The starting design was a 92-residue helical minibinder set against a bacterial addiction module antitoxin, facing it with its second and third helices and the loop between them.

Target sequence: MKLIWKSLALADRERIMDYIAEDKPQAAIDLDESFEHTADQFLLNPRMYKPGRVKKTREAVVHPNYIMVYAIEGDTISILRVLHSAQAWP

Starting design: MFEELKKLLNESKSVKDLLKIVDTAVKDLLKEELEKGLENEEHNAQASALFALKMAVLAFMAERKGETDAEIDAKYKAHFAKYIAAKEKAAQ

In silico complex, binder last:
Amino acid sequence: MKLIWKSLALADRERIMDYIAEDKPQAAIDLDESFEHTADQFLLNPRMYKPGRVKKTREAVVHPNYIMVYAIEGDTISILRVLHSAQAWP
Amino acid sequence: MFEELKKLLNESKSVKDLLKIVDTAVKDLLKEELEKGLENEEHNAQASALFALKMAVLAFMAERKGETDAEIDAKYKAHFAKYIAAKEKAAQ
Repeated sequence: MKLIWKSLALADRERIMDYIAEDKPQAAIDLDESFEHTADQFLLNPRMYKPGRVKKTREAVVHPNYIMVYAIEGDTISILRVLHSAQAWP
Repeated sequence: MFEELKKLLNESKSVKDLLKIVDTAVKDLLKEELEKGLENEEHNAQASALFALKMAVLAFMAERKGETDAEIDAKYKAHFAKYIAAKEKAAQ
């Protein structure tokens, strides 16, 4: 299996980090490390997290206010979005 | 990927300049990926390395909030040269 971050997911990740780091740089770093750790878990246990709100996706709660949306398509795990829980999804 | 990080560090004239340069590099890479649809492991690795460097620079500055700019700017190049070397070694 291989892991790919879709461009929108990387943009989501960058936007979240910029927002938090303005006031709480260490919290931003800790959260970003949690995103990376969770992404590694997708490779180890692709079906561990719950089916998502969008068909053929799964959602992982990384932090009480943040989720990662991913899909499993053949041999590839694609991270589609990184969202704050207050954001509309889909 | 590590050669780009070394170049950005060497081109910088201060820690604040480094942060600006790295932030621009992240944004340019993401824009290029969206426009060209270049979503592969190599581009992902490059983006992750730039994100990590950006966050490391922010952490470095936050840890030294009580120091003068001159004190910080005397230290940062050595610090980030070691950071990049460690990341390069871990990737091998």

All structures and changes in binding described here were computed, and none was checked by measurement.

At one end of the interface, binder Glu39, Glu41 and Asn44 lay along the target's N-terminal strand and the residues just after it, from Lys2 to Ser7. In the middle, binder Leu30 and Phe51 covered a target helix around Leu10, Ala11, Arg13 and Glu14. Binder Lys27 and Lys54 formed salt bridges with target Glu14 and Asp18, an acidic patch that also lay close to the binder's like-charged Asp23. At the other end, binder Met55, Ala59 and Ala62 met a nonpolar surface made of target Met17, Pro25 and Ile29.

Round 1 made the mutation Met55→Leu in the binder's third helix, and the predicted effect was large and positive. Leucine kept methionine's contacts with target Met17 and Ile29 and added Ala28. Elsewhere, binder Ser48 gained a hydrogen bond to target Arg13, and several packing contacts shifted. A branched, less flexible side chain probably fitted this nonpolar patch more snugly. This variant became the current lead.

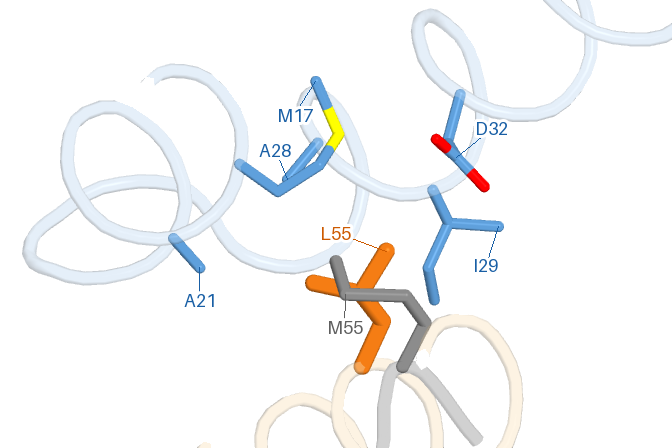
Met55→Leu near target Met17, Ala28 and Ile29, with the old side chain gray, the new one orange and target residues blue. These views use one predicted model apiece and draw its polar contacts as dashes; a bond that most other predictions lack is treated as absent in the text.

In round 2, Glu33→Lys in the second helix had a strongly negative predicted effect. Glutamate had only grazed target Ser7 and Leu10. Lysine settled against both, but the salt bridge between binder Glu39 and target Lys6 disappeared. A new positive charge near that target lysine may have been unfavorable.

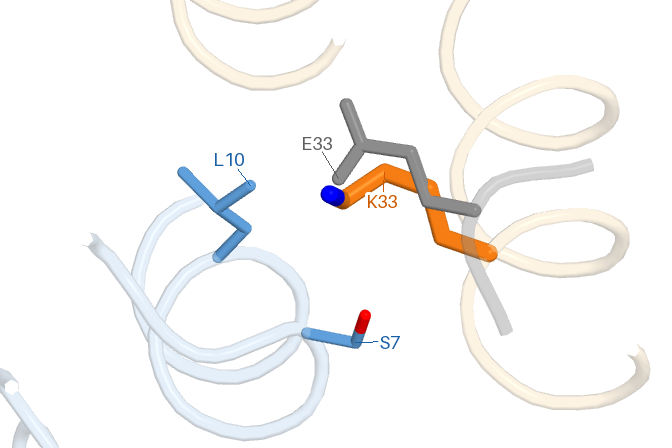
Glu33→Lys beside target Ser7 and Leu10.

Round 3 tried Val26→Tyr, also in the second helix, with a large negative predicted effect. Tyrosine retained valine's contact with target Glu14 and added a hydrogen bond to the backbone of target Leu10. However, binder Leu30, Ala47 and Ser48 lost their respective contacts with target Glu14, Leu10 and Arg13. Although binder Phe51 gained packing, the bulky ring seemed to unsettle its neighbors.

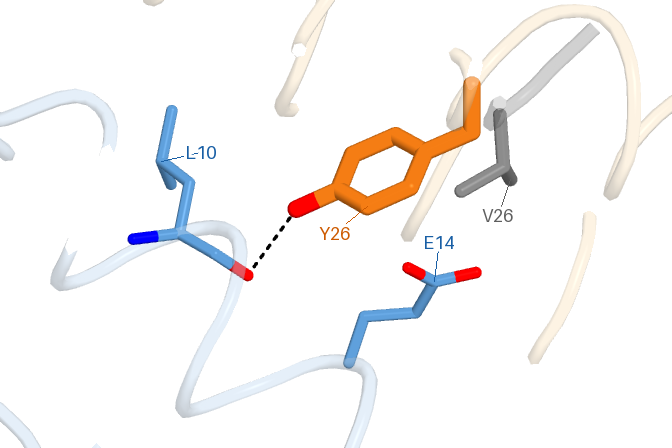
Val26→Tyr beside target Leu10 and Glu14.

For Leu55→Pro in round 4, the predicted effect was sharply negative. Proline still touched target Met17 and Ile29 but no longer reached Ala28. It also lacks the backbone amide hydrogen that helices use for hydrogen bonding, so strain in the third helix probably compounded the loss of packing.

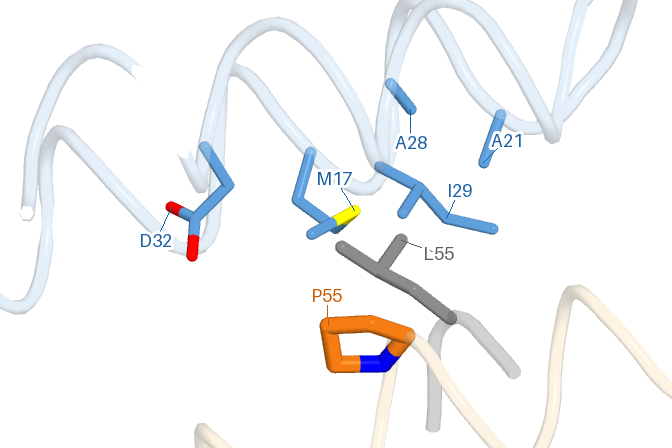
Leu55→Pro among target Met17, Ala28 and Ile29.

Round 5 placed Asn40→Phe in the binder's loop, and the predicted effect was negative. Asparagine had brushed target Ile4, whereas phenylalanine found no lasting partner on the target. The mutation may have left a nonpolar ring exposed while removing a residue well suited to turns.

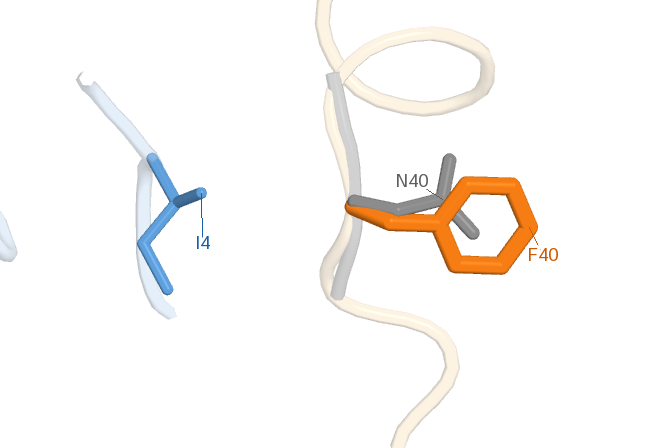
Asn40→Phe with target Ile4.

Phe51→Met, in round 6, had a positive predicted effect. From the middle of the third helix, phenylalanine had rested on target Leu10, Arg13 and Glu14. Methionine kept Arg13 and Glu14 but gave up Leu10, as did binder Ala47. These losses did not explain the improvement, though a flexible chain may have been easier to accommodate beside long, charged side chains. Met51 joined Leu55 in the current lead.

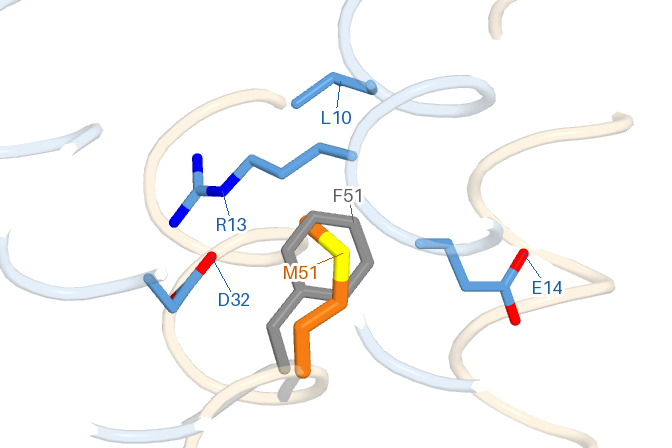
Phe51→Met near target Leu10, Arg13 and Glu14.

In round 7, the mutation was Asn44→Leu, early in the third helix, and its predicted effect was negative. Asparagine had lain against target Trp5 and hydrogen-bonded to its backbone. Leucine, whose side chain cannot make that bond, lay against target Ser7 and Leu10 instead. Among other shifts, binder Ser48 lost its hydrogen bonds to target Arg13 and Glu36. The asparagine probably helped align the binder with the target's strand.

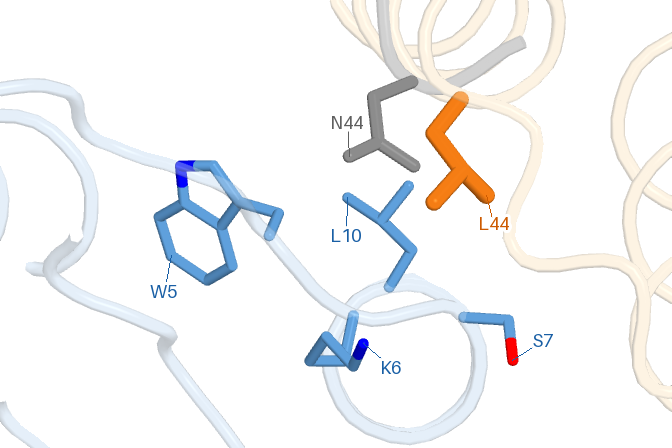
Asn44→Leu near target Trp5, Lys6, Ser7 and Leu10, with the old binder overlaid on the new pose.

Round 8 tested Glu39→Val in the loop, and the predicted effect was essentially neutral. Glutamate had made a salt bridge with target Lys6 and hydrogen bonds with Ser7, which valine exchanged for packing against target Ile4. Exposed polar bonds compete with water, so a nonpolar contact may have been worth about as much. The current lead kept Glu39.

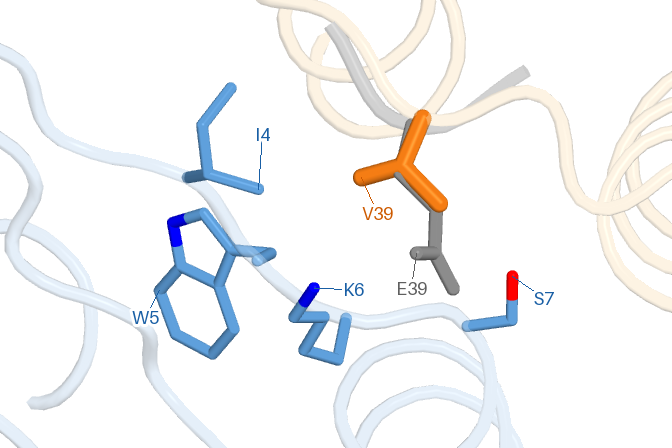
Glu39→Val alongside target Ile4, Trp5, Lys6 and Ser7.

With Glu33→Phe in round 9, predicted binding was about unchanged. Where glutamate had made only glancing contact, phenylalanine leaned on target Leu10 and its backbone hydrogen-bonded to target Ser7. The position thus tolerated both bulk and loss of the acid, suggesting that positive charge had been the trouble with lysine. The mutation was not carried forward.

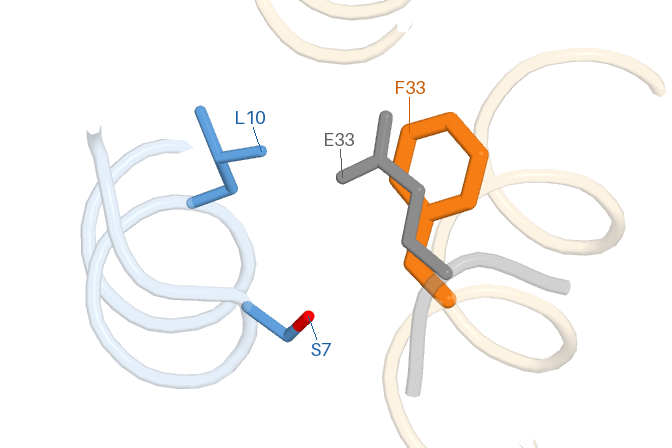
Glu33→Phe beside target Ser7 and Leu10.

Round 10 introduced Leu30→Arg in the second helix, with a positive predicted effect. Leucine had covered target Leu10 and Glu14, while arginine lay against target Ala11 and hydrogen-bonded to both the side chain and backbone of Ser7. Binder Glu33 also gained a hydrogen bond to that serine, and binder Asp23 no longer sat close to target Glu14 and Asp18. The new bonds and reduced repulsion could both have helped. The current lead now carried Arg30, Met51 and Leu55.

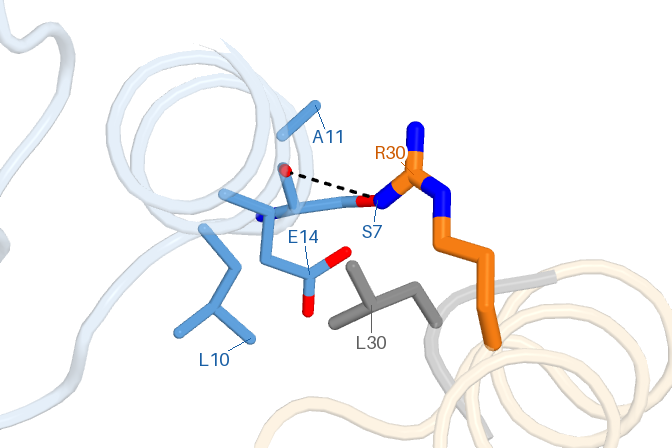
Leu30→Arg near target Ser7, Leu10, Ala11 and Glu14.

Ala62→Leu followed in round 11, and the predicted effect was negative. At this third-helix position, both residues touched target Pro25, so the added bulk found no new partner. The hydrogen bond from binder Glu33 to target Ser7 was meanwhile replaced by one from binder Glu39. Alanine may already have filled the available space.

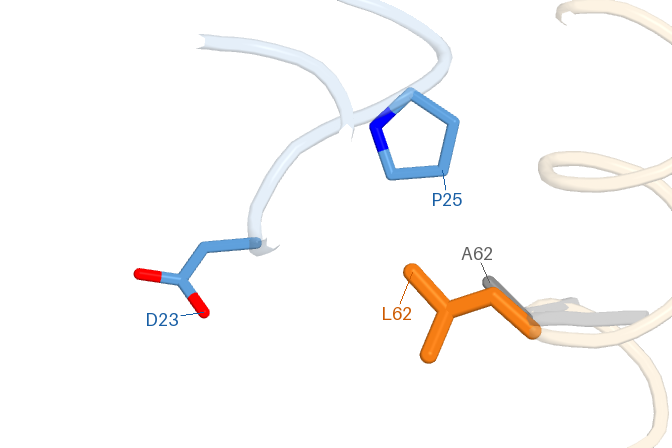
Ala62→Leu beside target Asp23 and Pro25.

In round 12, Leu58→Phe, one helical turn earlier, gave a negative predicted effect. Leucine had rested on target Pro25, but the ring lay against target Ala21 and Glu22. Binder Asp23 again approached the target's acidic patch, and binder Glu33 lost its bond to target Ser7. The larger side chain may have nudged the binder into a less favorable position.

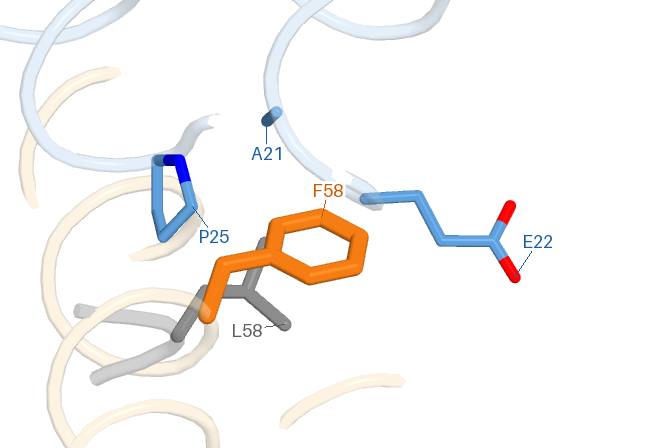
Leu58→Phe near target Ala21, Glu22 and Pro25.

Round 13 made Glu41→Asp at the start of the third helix, and the predicted effect was strongly negative. Glutamate had lain along target Lys2, whereas aspartate only skimmed target Leu3 and Ile4. The bond between binder Glu33 and target Ser7 was also lost. Since the charge was unchanged, the shorter reach was a likely cause, perhaps together with aspartate's weaker preference for helices.

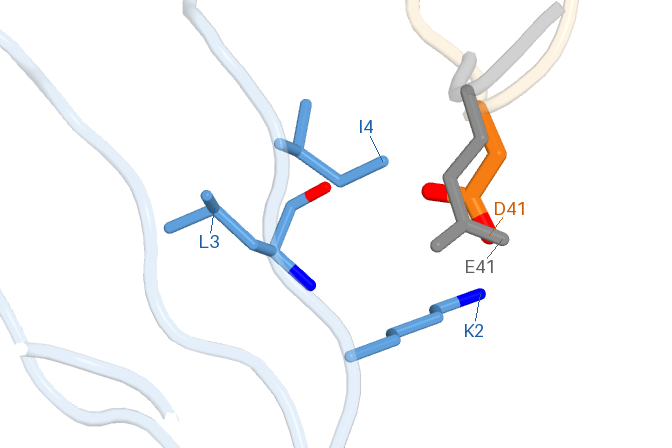
Glu41→Asp alongside target Lys2, Leu3 and Ile4.

For round 14's Leu58→Glu, the predicted effect was negative. Glutamate preserved the contact with target Pro25, but it brought a charge beside a nonpolar ring, probably a poorer match than leucine. Binder Asp23 also moved near the like-charged target Glu14.

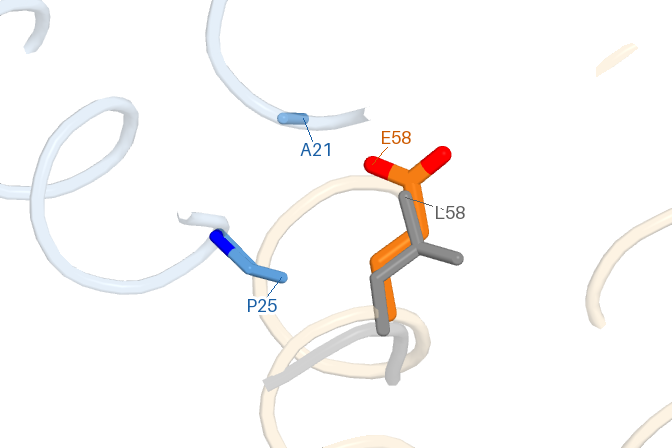
Leu58→Glu beside target Ala21 and Pro25.

Round 15 tried Leu58→Thr, which also had a negative predicted effect. Threonine still reached target Pro25, while binder Met51 shifted from target Met17 to Arg13 and binder Asp23 approached target Glu14. Together, the aromatic, acidic and small polar replacements suggested that position 58 suited a medium-sized aliphatic side chain.

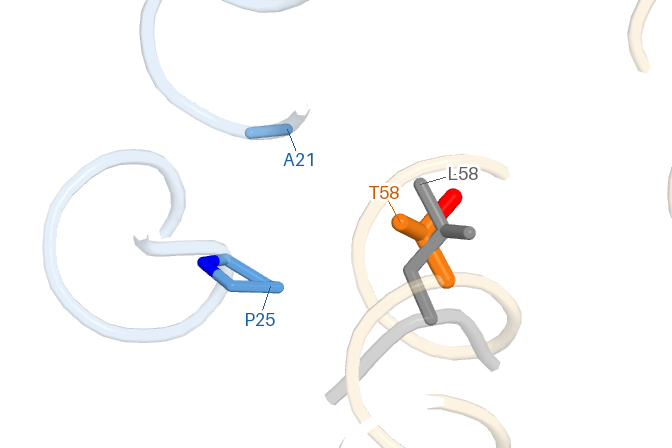
Leu58→Thr beside target Ala21 and Pro25.

Ala59→Ser, in round 16, produced a large negative predicted effect. Both residues made only faint contact with target Pro25, Gln26 and Ile29, and the only change elsewhere was a new hydrogen bond from binder Glu39 to target Ser7. The contacts did not account for the result. Serine may have weakened the third helix or placed a hydroxyl where it had no partner.

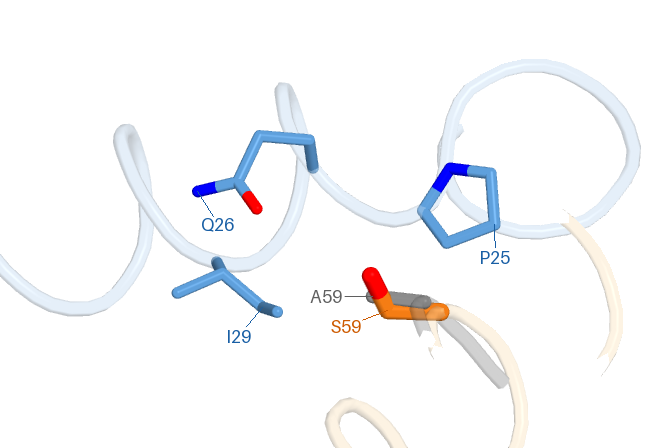
Ala59→Ser near target Pro25, Gln26 and Ile29.

In round 17, Lys54→Arg in the third helix was predicted to have a strongly negative effect. Lysine had formed a salt bridge with target Asp18, and arginine kept it while adding packing and a salt bridge with target Glu14. Those gains left the outcome unexplained. Binder Met51 did move from target Met17 to Leu10, so the broader charged group may have disturbed nearby packing.

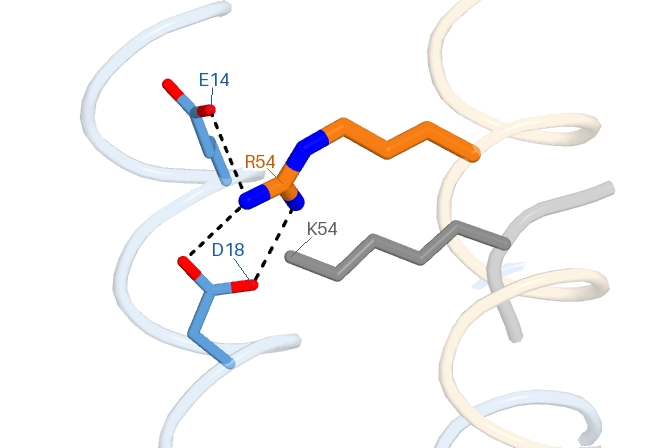
Lys54→Arg beside target Glu14 and Asp18.

Round 18 put Glu39→Asp in the loop, and the predicted effect was negative. Aspartate kept the salt bridge with target Lys6 and added contact with target Ile4, but binder Glu33 lost its hydrogen bond to target Ser7. Valine had been tolerated here in an earlier lead, so shortness alone was an unlikely cause. Holding the salt bridge with a shorter side chain may have tugged on the loop.

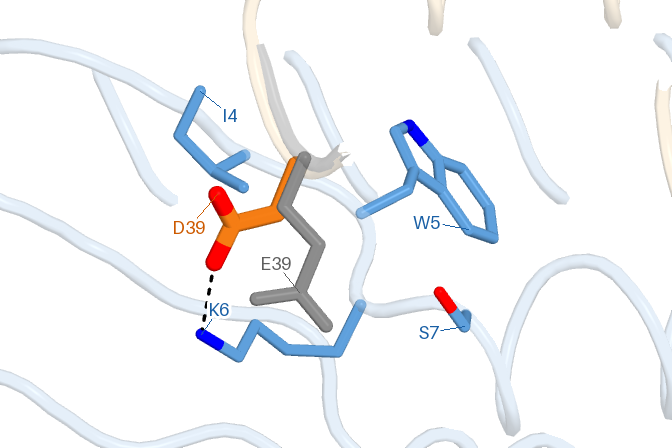
Glu39→Asp alongside target Ile4, Trp5, Lys6 and Ser7.

The best design of the series was the lead from round 10, combining Met55→Leu, Phe51→Met and Leu30→Arg. Relative to the starting design, the predicted effect on binding was large and positive, and the interface was modelled with confidence.

Final design: MFEELKKLLNESKSVKDLLKIVDTAVKDLRKEELEKGLENEEHNAQASALMALKLAVLAFMAERKGETDAEIDAKYKAHFAKYIAAKEKAAQ

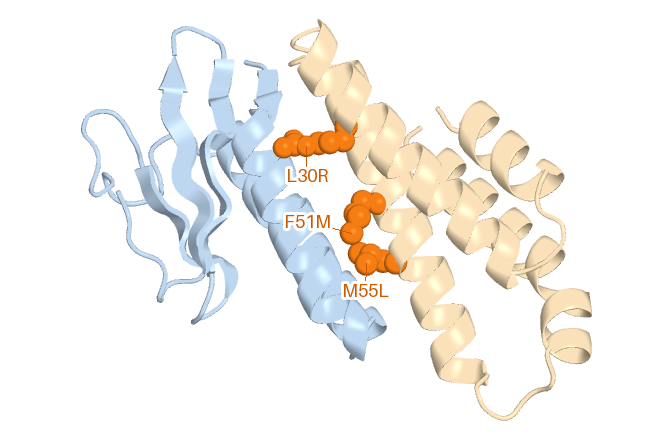
The whole final complex, with the target pale blue, the binder pale orange and the side chains that differ from the start as orange spheres.

Against the target's nonpolar surface of Met17, Pro25, Ala28 and Ile29, the predictions favored an intact binder helix with leucine at 55 and 58 and alanine at 59 and 62. Flexible methionine was preferred to phenylalanine at binder position 51. On the polar part of the site, they favored binder Arg30 bonding to target Ser7, Asn44 to the backbone of target Trp5, and Lys54 to target Asp18, with a full-length Glu41 reaching target Lys2. Binder Ser48 linked target Arg13 and Glu36, though it was never varied. Binder Glu33 and Glu39 met target Ser7 and Lys6, and in an earlier lead they could give way to phenylalanine and valine, respectively, with little predicted change.

The predictions weighed most heavily against proline at binder position 55, tyrosine at 26 and lysine at 33, and against the seemingly mild Glu41→Asp, Lys54→Arg and Ala59→Ser. They also disfavored extra bulk at 40, 58 and 62, polar residues at 58, leucine at 44 and aspartate at 39. Overall, they favored side chains whose size and polarity matched the local target surface over those that merely added contacts.